Mutating a nanobody against a thioredoxin-like protein

The target is a thioredoxin-like fold domain-containing protein from Candidatus Hakubella thermalkaliphila, possibly a single domain of it.

Target sequence: MVVKVFWQERCPNCPQAKALGERLEEEGLQVEYWDVRMVSGLTEAILHDVMSTPSVVLVDENEQELAAWRSTTPSYHEVRKLLVD

Starting nanobody, numbered sequentially along the chain: QVQLVESGGGLVQAGGSLRLSCTASGRTSSIYMTAWFRQAPGKEREFLATVDWSDGSTYYMDSVKGRFTISRDKGKNTVYLQMDSLKPEDTAVYYCTAASADDGFKLYWGQGTQVTVSS

The predicted pose of the binder on its target:
Amino acid sequence: MVVKVFWQERCPNCPQAKALGERLEEEGLQVEYWDVRMVSGLTEAILHDVMSTPSVVLVDENEQELAAWRSTTPSYHEVRKLLVD
Amino acid sequence: QVQLVESGGGLVQAGGSLRLSCTASGRTSSIYMTAWFRQAPGKEREFLATVDWSDGSTYYMDSVKGRFTISRDKGKNTVYLQMDSLKPEDTAVYYCTAASADDGFKLYWGQGTQVTVSS
């Protein structure tokens, strides 16, 4: 499983999404951070239908979407529920 | 908000060329990057190319590099996709997208234009 965090500078709610990613990494999850101002990050956002920041996308080992929180940051508990199930 | 309208699609014979246009309207001053995608029936959307709106730098997927050219005209708020050496496998609906820095980040999509390449 990979958690993809889509962010940019001067995004008031992006620090919360990055902090979530850091907490998940501390628990052993693979987390990726994608800056949508970079070509690579914009391309990734387009491929996952991310239309705003922050957004968080959870994918399986085949890059298939398991969950997405577009234009928002999930709580830690929301993400953890999916990891237990 | 930004509205995108694609045009220039149509039917063309293999080996031919088409030029697609995508014109942006509305609050276009904060557009910083545009891209072209396509989707063939029964397939996932495929990224093709991007252009940086300020400096004009481009990036292409290998599948179209050398055959397709993305460009923009800031004065007309228009991005172009010049498609040369077209093949039947290029048949798809072509979509443009625009990334805007207005309100942080917003991504806009057009409704698409059909390109059909016949043998």

All structures and effects on binding described here came from computational prediction, and none was measured.

The first design changed Met33 to Ile in the binder's CDR1 and scored level with the starting baseline. Methionine had rested against Val39 and Leu42 on a target helix, and isoleucine did the same. One aliphatic side chain could apparently replace another on this hydrophobic patch, but with no gain, Met33 stayed.

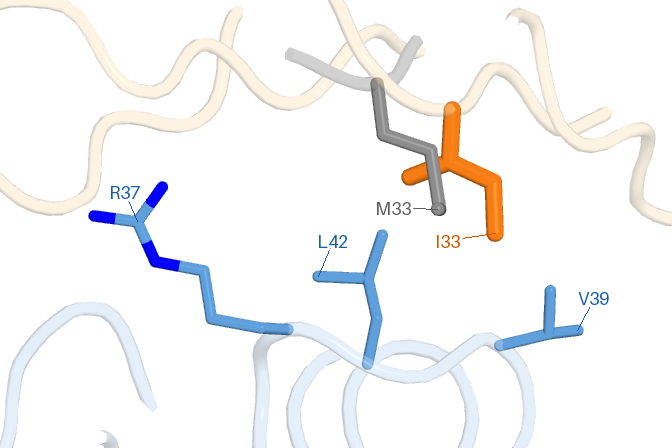
Met33 to Ile near target Arg37, Val39 and Leu42, with the old side chain in gray, the new one in orange and the target's residues in blue. Each close-up shows one of several predicted models, with close polar atoms joined by dashes; the description keeps to bonds found in a majority of the models.

Met33 to Glu, Thr34 to Met and Ala101 to Asp together had a negative predicted effect. The binder could not be placed reliably, so its new contacts were unknown. Putting a charge where Met33 had covered target Val39 and Leu42 was a plausible cost, though the mutations were not separated.

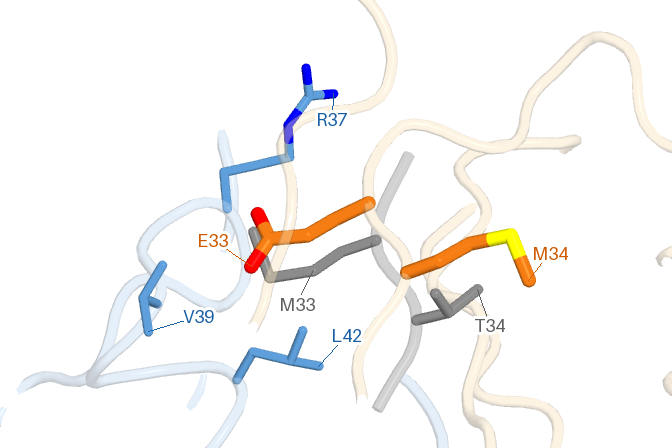
Met33 to Glu and Thr34 to Met, with target Arg37, Val39 and Leu42.

Thr50 to Ile, in CDR2, was predicted to improve binding. Threonine had only grazed target Val39, whereas isoleucine settled against Leu42, and the binder's Met33 gained contact with target Met38. Isoleucine keeps threonine's branched shape but is longer and lacks the hydroxyl, which probably suited this nonpolar surface. This design became the baseline.

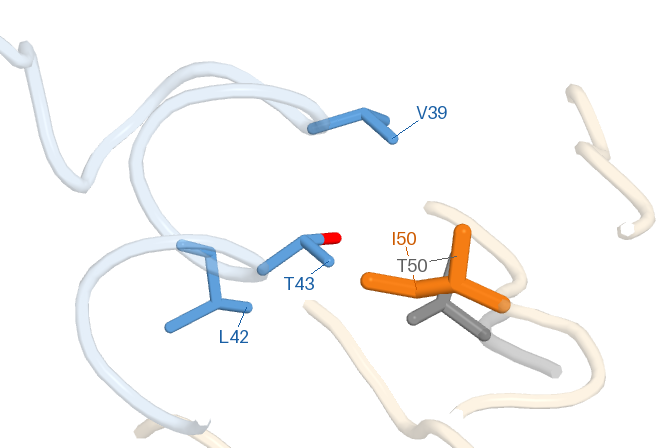
Thr50 to Ile beside target Val39, Leu42 and Thr43.

Asp52 to Met in CDR2, combined with Gly104 to Ser and Phe105 to Leu in CDR3, scored below the baseline. Met52 reached target Met38 and Val39, but Ser104 lacked the backbone hydrogen bond that glycine had made to target Gln8. Leu105 kept target Leu42, Met51 and Ser52 while giving up Val36 and Thr53. The binder shifted, and its Leu107 and Trp109 left target Ile46. The losses seemed to outweigh the gains, and the mutations were dropped.

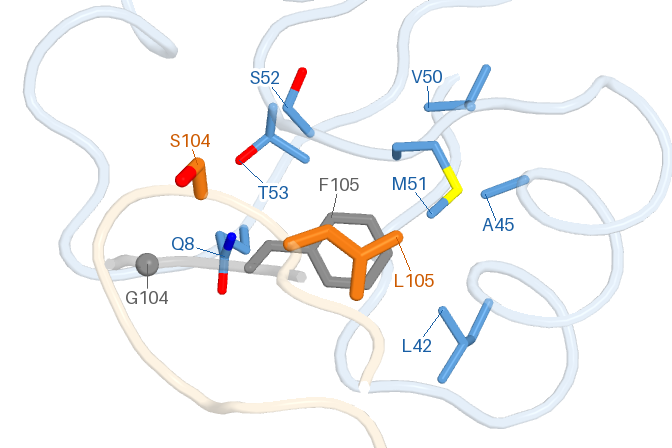
Phe105 to Leu and Gly104 to Ser, with target residues including Gln8, Leu42, Met51, Ser52 and Thr53.

With Thr58 to Trp in CDR2 and Phe105 to Leu and Lys106 to Leu in CDR3, the modelled interaction got stronger. The binder shifted and Leu105 retreated to the edge of target Met51. Leu106 took over much of the phenylalanine's site, lying against target Leu42, Val50, Met51 and Ser52 and forming a backbone hydrogen bond with Met51. Trp58 only brushed target Val39, and the binder's Arg45 lost its salt bridge to target Asp49. Replacing a charged lysine with leucine at this hydrophobic site may have helped, but no mutation was isolated. All three entered the baseline.

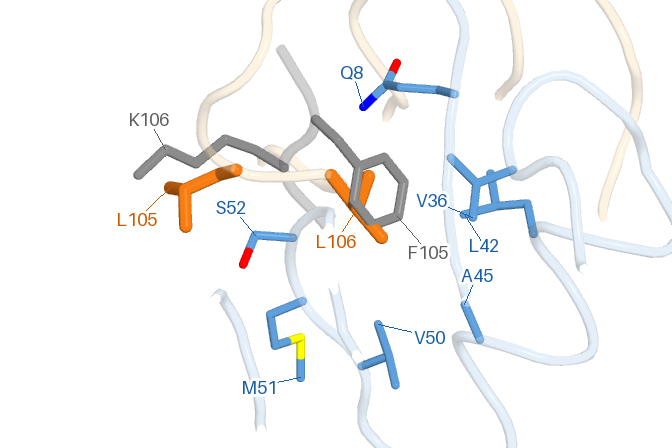
Lys106 to Leu and Phe105 to Leu, with target residues including Leu42, Val50, Met51 and Ser52.

Met33 to Tyr scored far below the baseline. Methionine had spanned target Met38, Val39 and Leu42, while tyrosine retained only Leu42. The binder's neighboring Tyr32 also lost its hydrogen bond to the backbone of target Val36. A broad, rigid ring probably fitted poorly where methionine and isoleucine had both been accommodated.

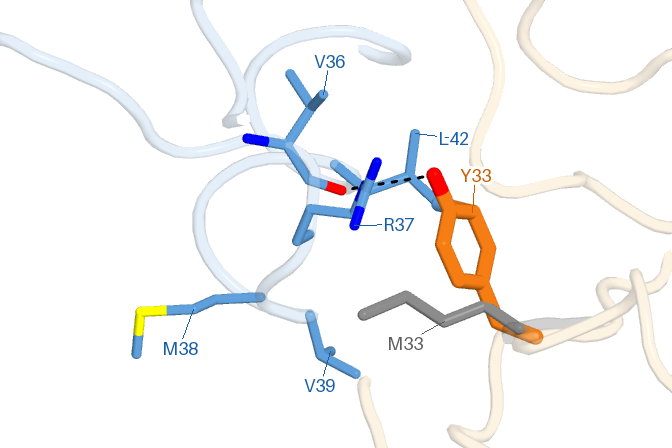
Met33 to Tyr, with target Val36, Arg37, Met38, Val39 and Leu42.

For Tyr32 to Leu, Ile50 to Leu and Leu107 to Ile, the predicted effect was strongly negative, and no dependable binding arrangement emerged. Leucine has no hydroxyl to reproduce Tyr32's hydrogen bond to target Val36. The other mutations altered the branching of side chains that had met target Leu42 and Ile46. Any of these changes could have contributed.

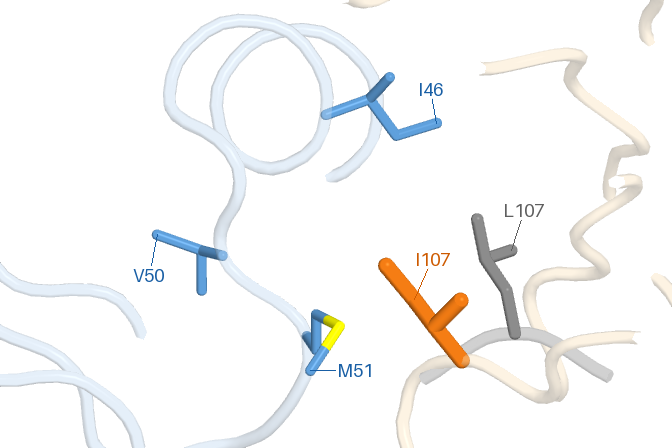
Leu107 to Ile, with target Ile46, Val50 and Met51.

Tyr32 to Asn, Tyr59 to Ser and Leu107 to Ala were predicted to impair binding severely. Asn32 made no consistent contact, where tyrosine had engaged target Val36 and Arg37. Ser59 lost target Thr43, and Ala107 touched Met51 instead of Ile46. The binder moved, loosening Leu106 from target Leu42 and Val50. Shrinking these side chains likely removed too much contact surface, and the return of the salt bridge to target Asp49 did not compensate.

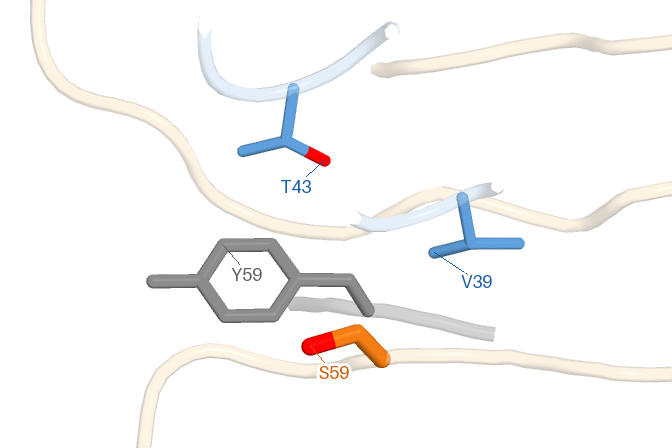
Tyr59 to Ser, with target Val39 and Thr43.

Ser57 to Asp, Leu105 to Ile and Leu106 to Val left the predicted binding about unchanged. Asp57 leaned on target Val39. Val106 lost steady contact with the target, but Ile105 moved in against Val36, Leu42, Met51, Ser52 and Thr53. This suggested that either CDR3 position could supply a hydrophobic side chain to the site. The baseline was kept.

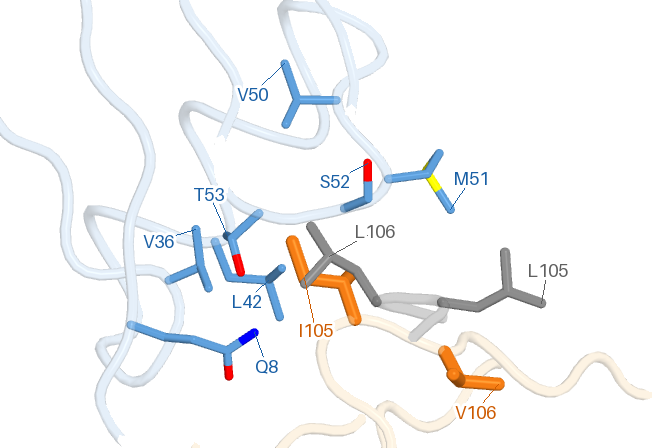
Leu106 to Val and Leu105 to Ile, with target residues including Val36, Leu42, Val50, Met51 and Ser52.

Asp52 to Met, on its own, made the modelled interaction weaker. Both side chains merely skimmed target Arg37 and Val39, and the binder's Met33 gained contact with Arg37. The contacts did not explain the decline, though they showed that methionine found no close fit in this setting.

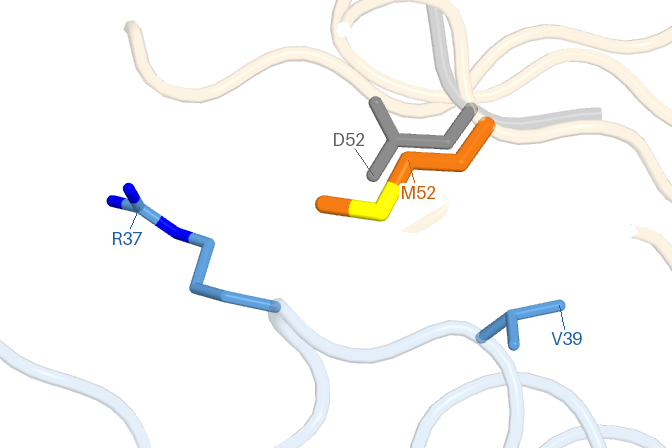
Asp52 to Met, with target Arg37 and Val39.

Reverting Ile50 to Thr had a large negative predicted effect. The contact with target Leu42 disappeared, leaving only glancing approaches to Val39, Thr43 and Ile46. The hydrophobic reach of isoleucine appeared to matter even after the binder had shifted.

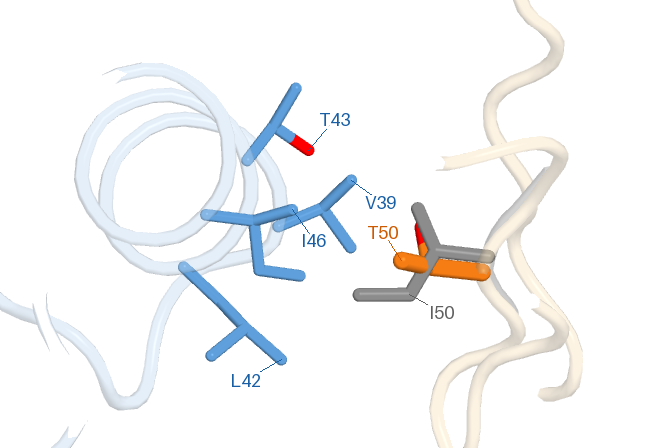
Ile50 to Thr, with target Val39, Leu42, Thr43 and Ile46.

A design carrying Ile50 to Met, Ser57 to Asp and Leu106 to Thr scored well below the baseline, by a wide margin. Its position on the target was too uncertain to read contacts from. Asp57 had appeared in a neutral design, so suspicion fell more on the replacement of Ile50 and Leu106, both of which had pressed against target Leu42.

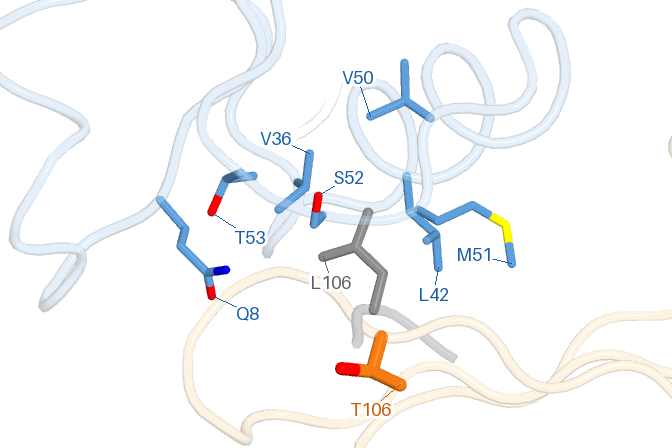
Leu106 to Thr, with target residues including Leu42, Val50, Met51 and Ser52.

The predicted effect of Asp52 to Met, Ala101 to Pro and Gly104 to Ser was positive. Met52 now lay against target Met38 and Val39, and Pro101 against Arg37, while Ser104 stayed peripheral. CDR3 rearranged: Asp102 and Asp103 gained backbone hydrogen bonds to target Gln8 and Thr53, and Leu105 reached Val36 as Leu106 withdrew from Leu42 and Val50. Proline restricts the backbone and may have favored this loop shape. Because Met52 alone had scored below the baseline, the gain seemed to depend on one or both CDR3 mutations. The whole set became the baseline.

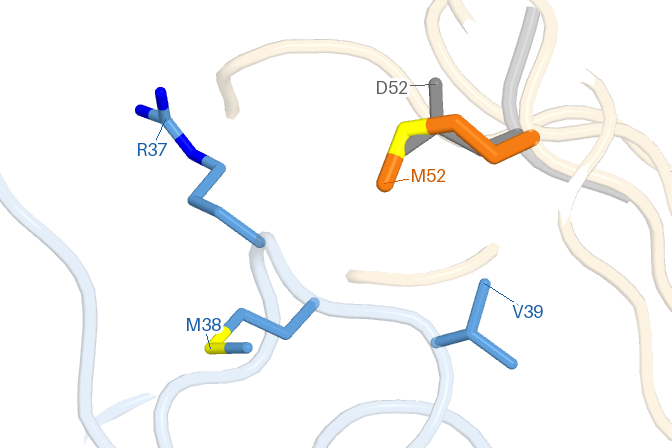
Asp52 to Met, with target Arg37, Met38 and Val39.

Ile50 to Thr, Ser104 to Gly and Leu105 to Phe made the modelled interaction much weaker. Phe105 kept the leucine's contacts, including a backbone hydrogen bond with target Met51, and added Ala45 and Thr53. Position 104 remained marginal. Thr50, however, had little hold on target Leu42, and the binder's Met33 lost target Met38. Broader contact in CDR3 evidently did not secure a better result.

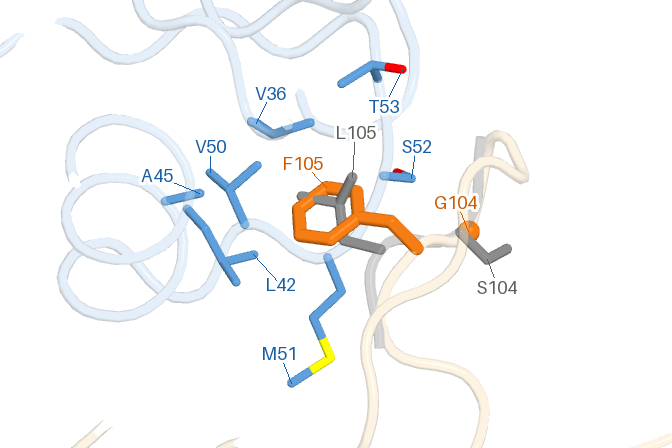
Leu105 to Phe and Ser104 to Gly, with target residues including Val36, Leu42, Ala45, Met51 and Thr53.

Ser57 to Tyr, in CDR2, was predicted to impair binding greatly. Serine had sat at the fringe of target Val39, and with tyrosine the complex could not be modelled with confidence. The ring may have been too bulky for a position that had accepted aspartate, but there were no contacts to confirm this.

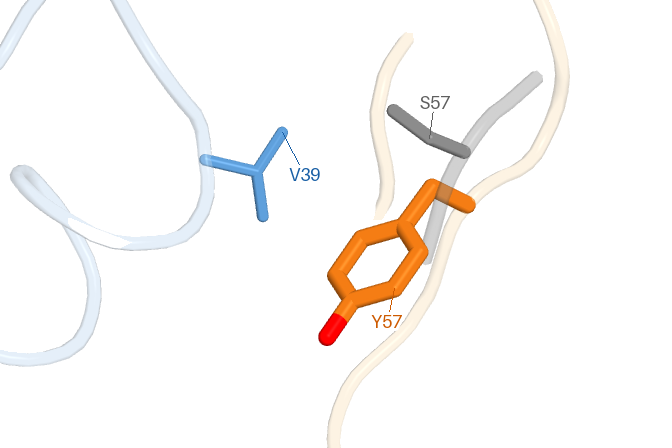
Ser57 to Tyr beside target Val39.

Ser57 to Thr, Asp102 to Gly and Asp103 to Glu scored about the same as the baseline and were not adopted. Thr57 made closer contact with target Val39. Gly102 preserved the hydrogen bond to target Gln8, as a bond made through the backbone need not depend on the side chain. Glu103 lost the backbone bond to target Thr53, so small gains and losses may have cancelled.

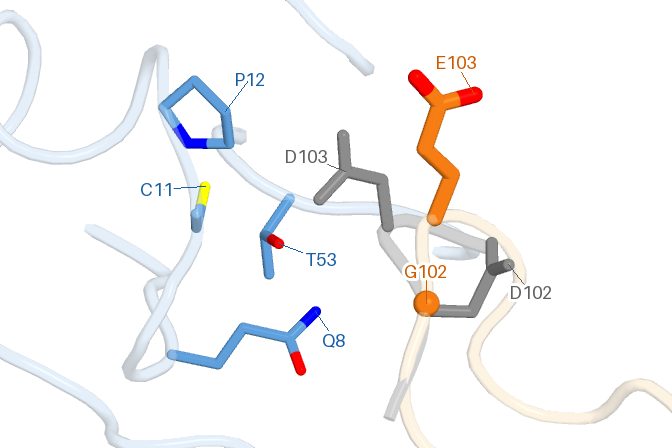
Asp103 to Glu and Asp102 to Gly, with target Gln8, Cys11, Pro12 and Thr53.

Ile50 to Thr, made alone in this baseline, scored far below it. Contact with target Leu42 was again lost, and the binder's Leu105 let go of target Val50. This mutation could therefore have accounted for the drop in the design that paired it with Gly104 and Phe105.

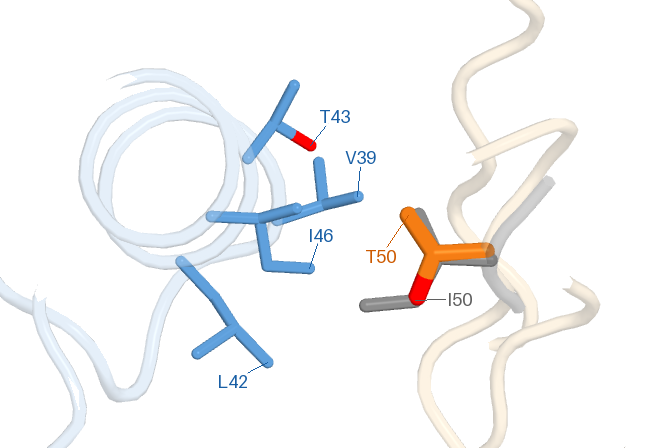
Ile50 to Thr, with target Val39, Leu42, Thr43 and Ile46.

Met33 to Trp, Trp58 to Thr and Leu106 to Ser had a strongly negative predicted effect and gave no trustworthy placement. Met33 had stretched across target Arg37, Met38, Val39 and Leu42, and Leu106 had covered Ile46. A large ring at position 33 may have fitted badly, as tyrosine seemed to, although the other mutations could share the blame.

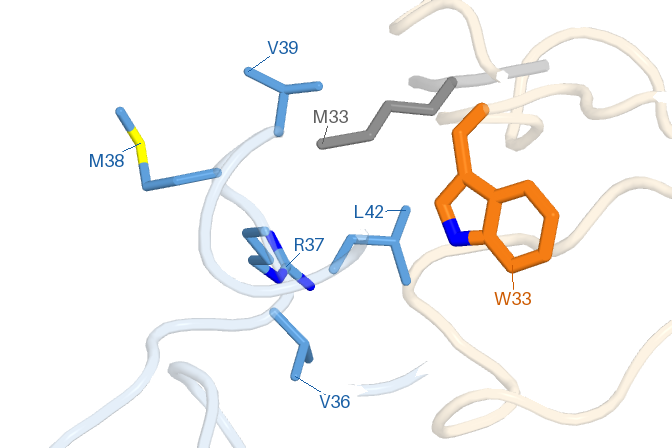
Met33 to Trp, with target Val36, Arg37, Met38, Val39 and Leu42.

With Pro101 to Asp, the modelled interaction became far weaker. Aspartate kept the contact with target Arg37 and formed salt bridges to Arg10 and Arg37. Yet the binder's Asp102 and Asp103 lost their backbone bonds to target Gln8 and Thr53, and Leu105 left Val36. Salt bridges near solvent often yield little, and here they probably could not repay the loss of the loop shape supported by proline.

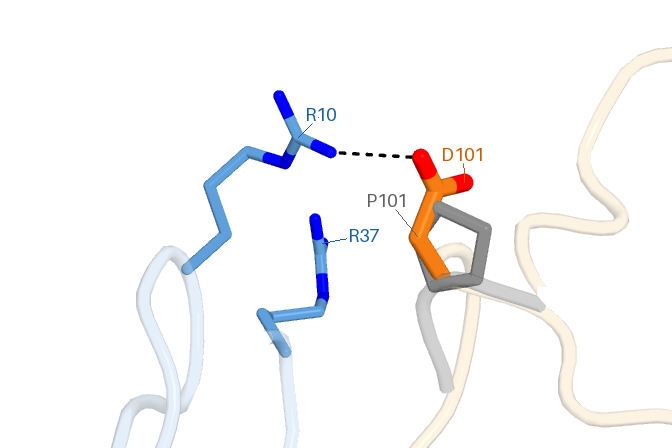
Pro101 to Asp, with target Arg10 and Arg37.

The best design overall carried Thr50 to Ile, Asp52 to Met, Thr58 to Trp, Ala101 to Pro, Gly104 to Ser, Phe105 to Leu and Lys106 to Leu. It scored far above the start, and its predicted interface was moderately confident.

Final sequence: QVQLVESGGGLVQAGGSLRLSCTASGRTSSIYMTAWFRQAPGKEREFLAIVMWSDGSWYYMDSVKGRFTISRDKGKNTVYLQMDSLKPEDTAVYYCTAASPDDSLLLYWGQGTQVTVSS

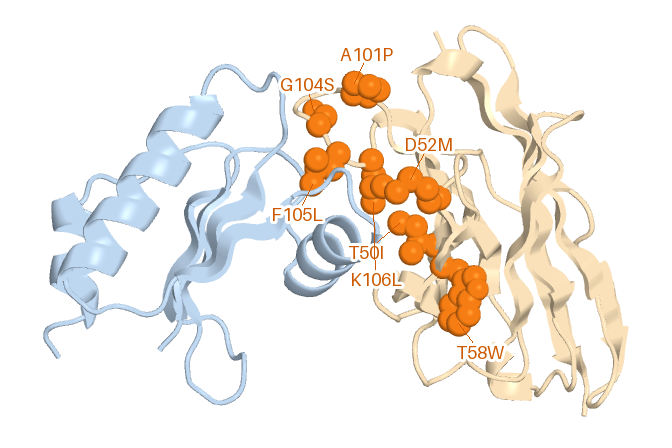
The whole final complex, with the target in pale blue, the binder in pale orange and the side chains that differ from the start as orange spheres.

The predictions favored hydrophobic coverage of the target helix bearing Val39, Leu42 and Ile46. The best evidence was for binder Ile50 against target Leu42, with an aliphatic side chain at position 33 alongside. Binder Tyr32 bonded to the backbone of target Val36, Tyr59 met Thr43, and Phe37, Phe47 and Leu106 covered Ile46. Met52 was favored only in company with the CDR3 mutations.

In CDR3, the predictions favored a hydrophobic side chain at 105 or 106 between target Leu42 and the Val50 to Ser52 loop, and proline at 101, in a loop making backbone hydrogen bonds to target Gln8, Met51 and Thr53. They argued against threonine at binder position 50, aromatic rings at 33 or 57, and trading Pro101 for a salt bridge. Both designs that replaced Tyr32 also fared badly, though each carried other mutations.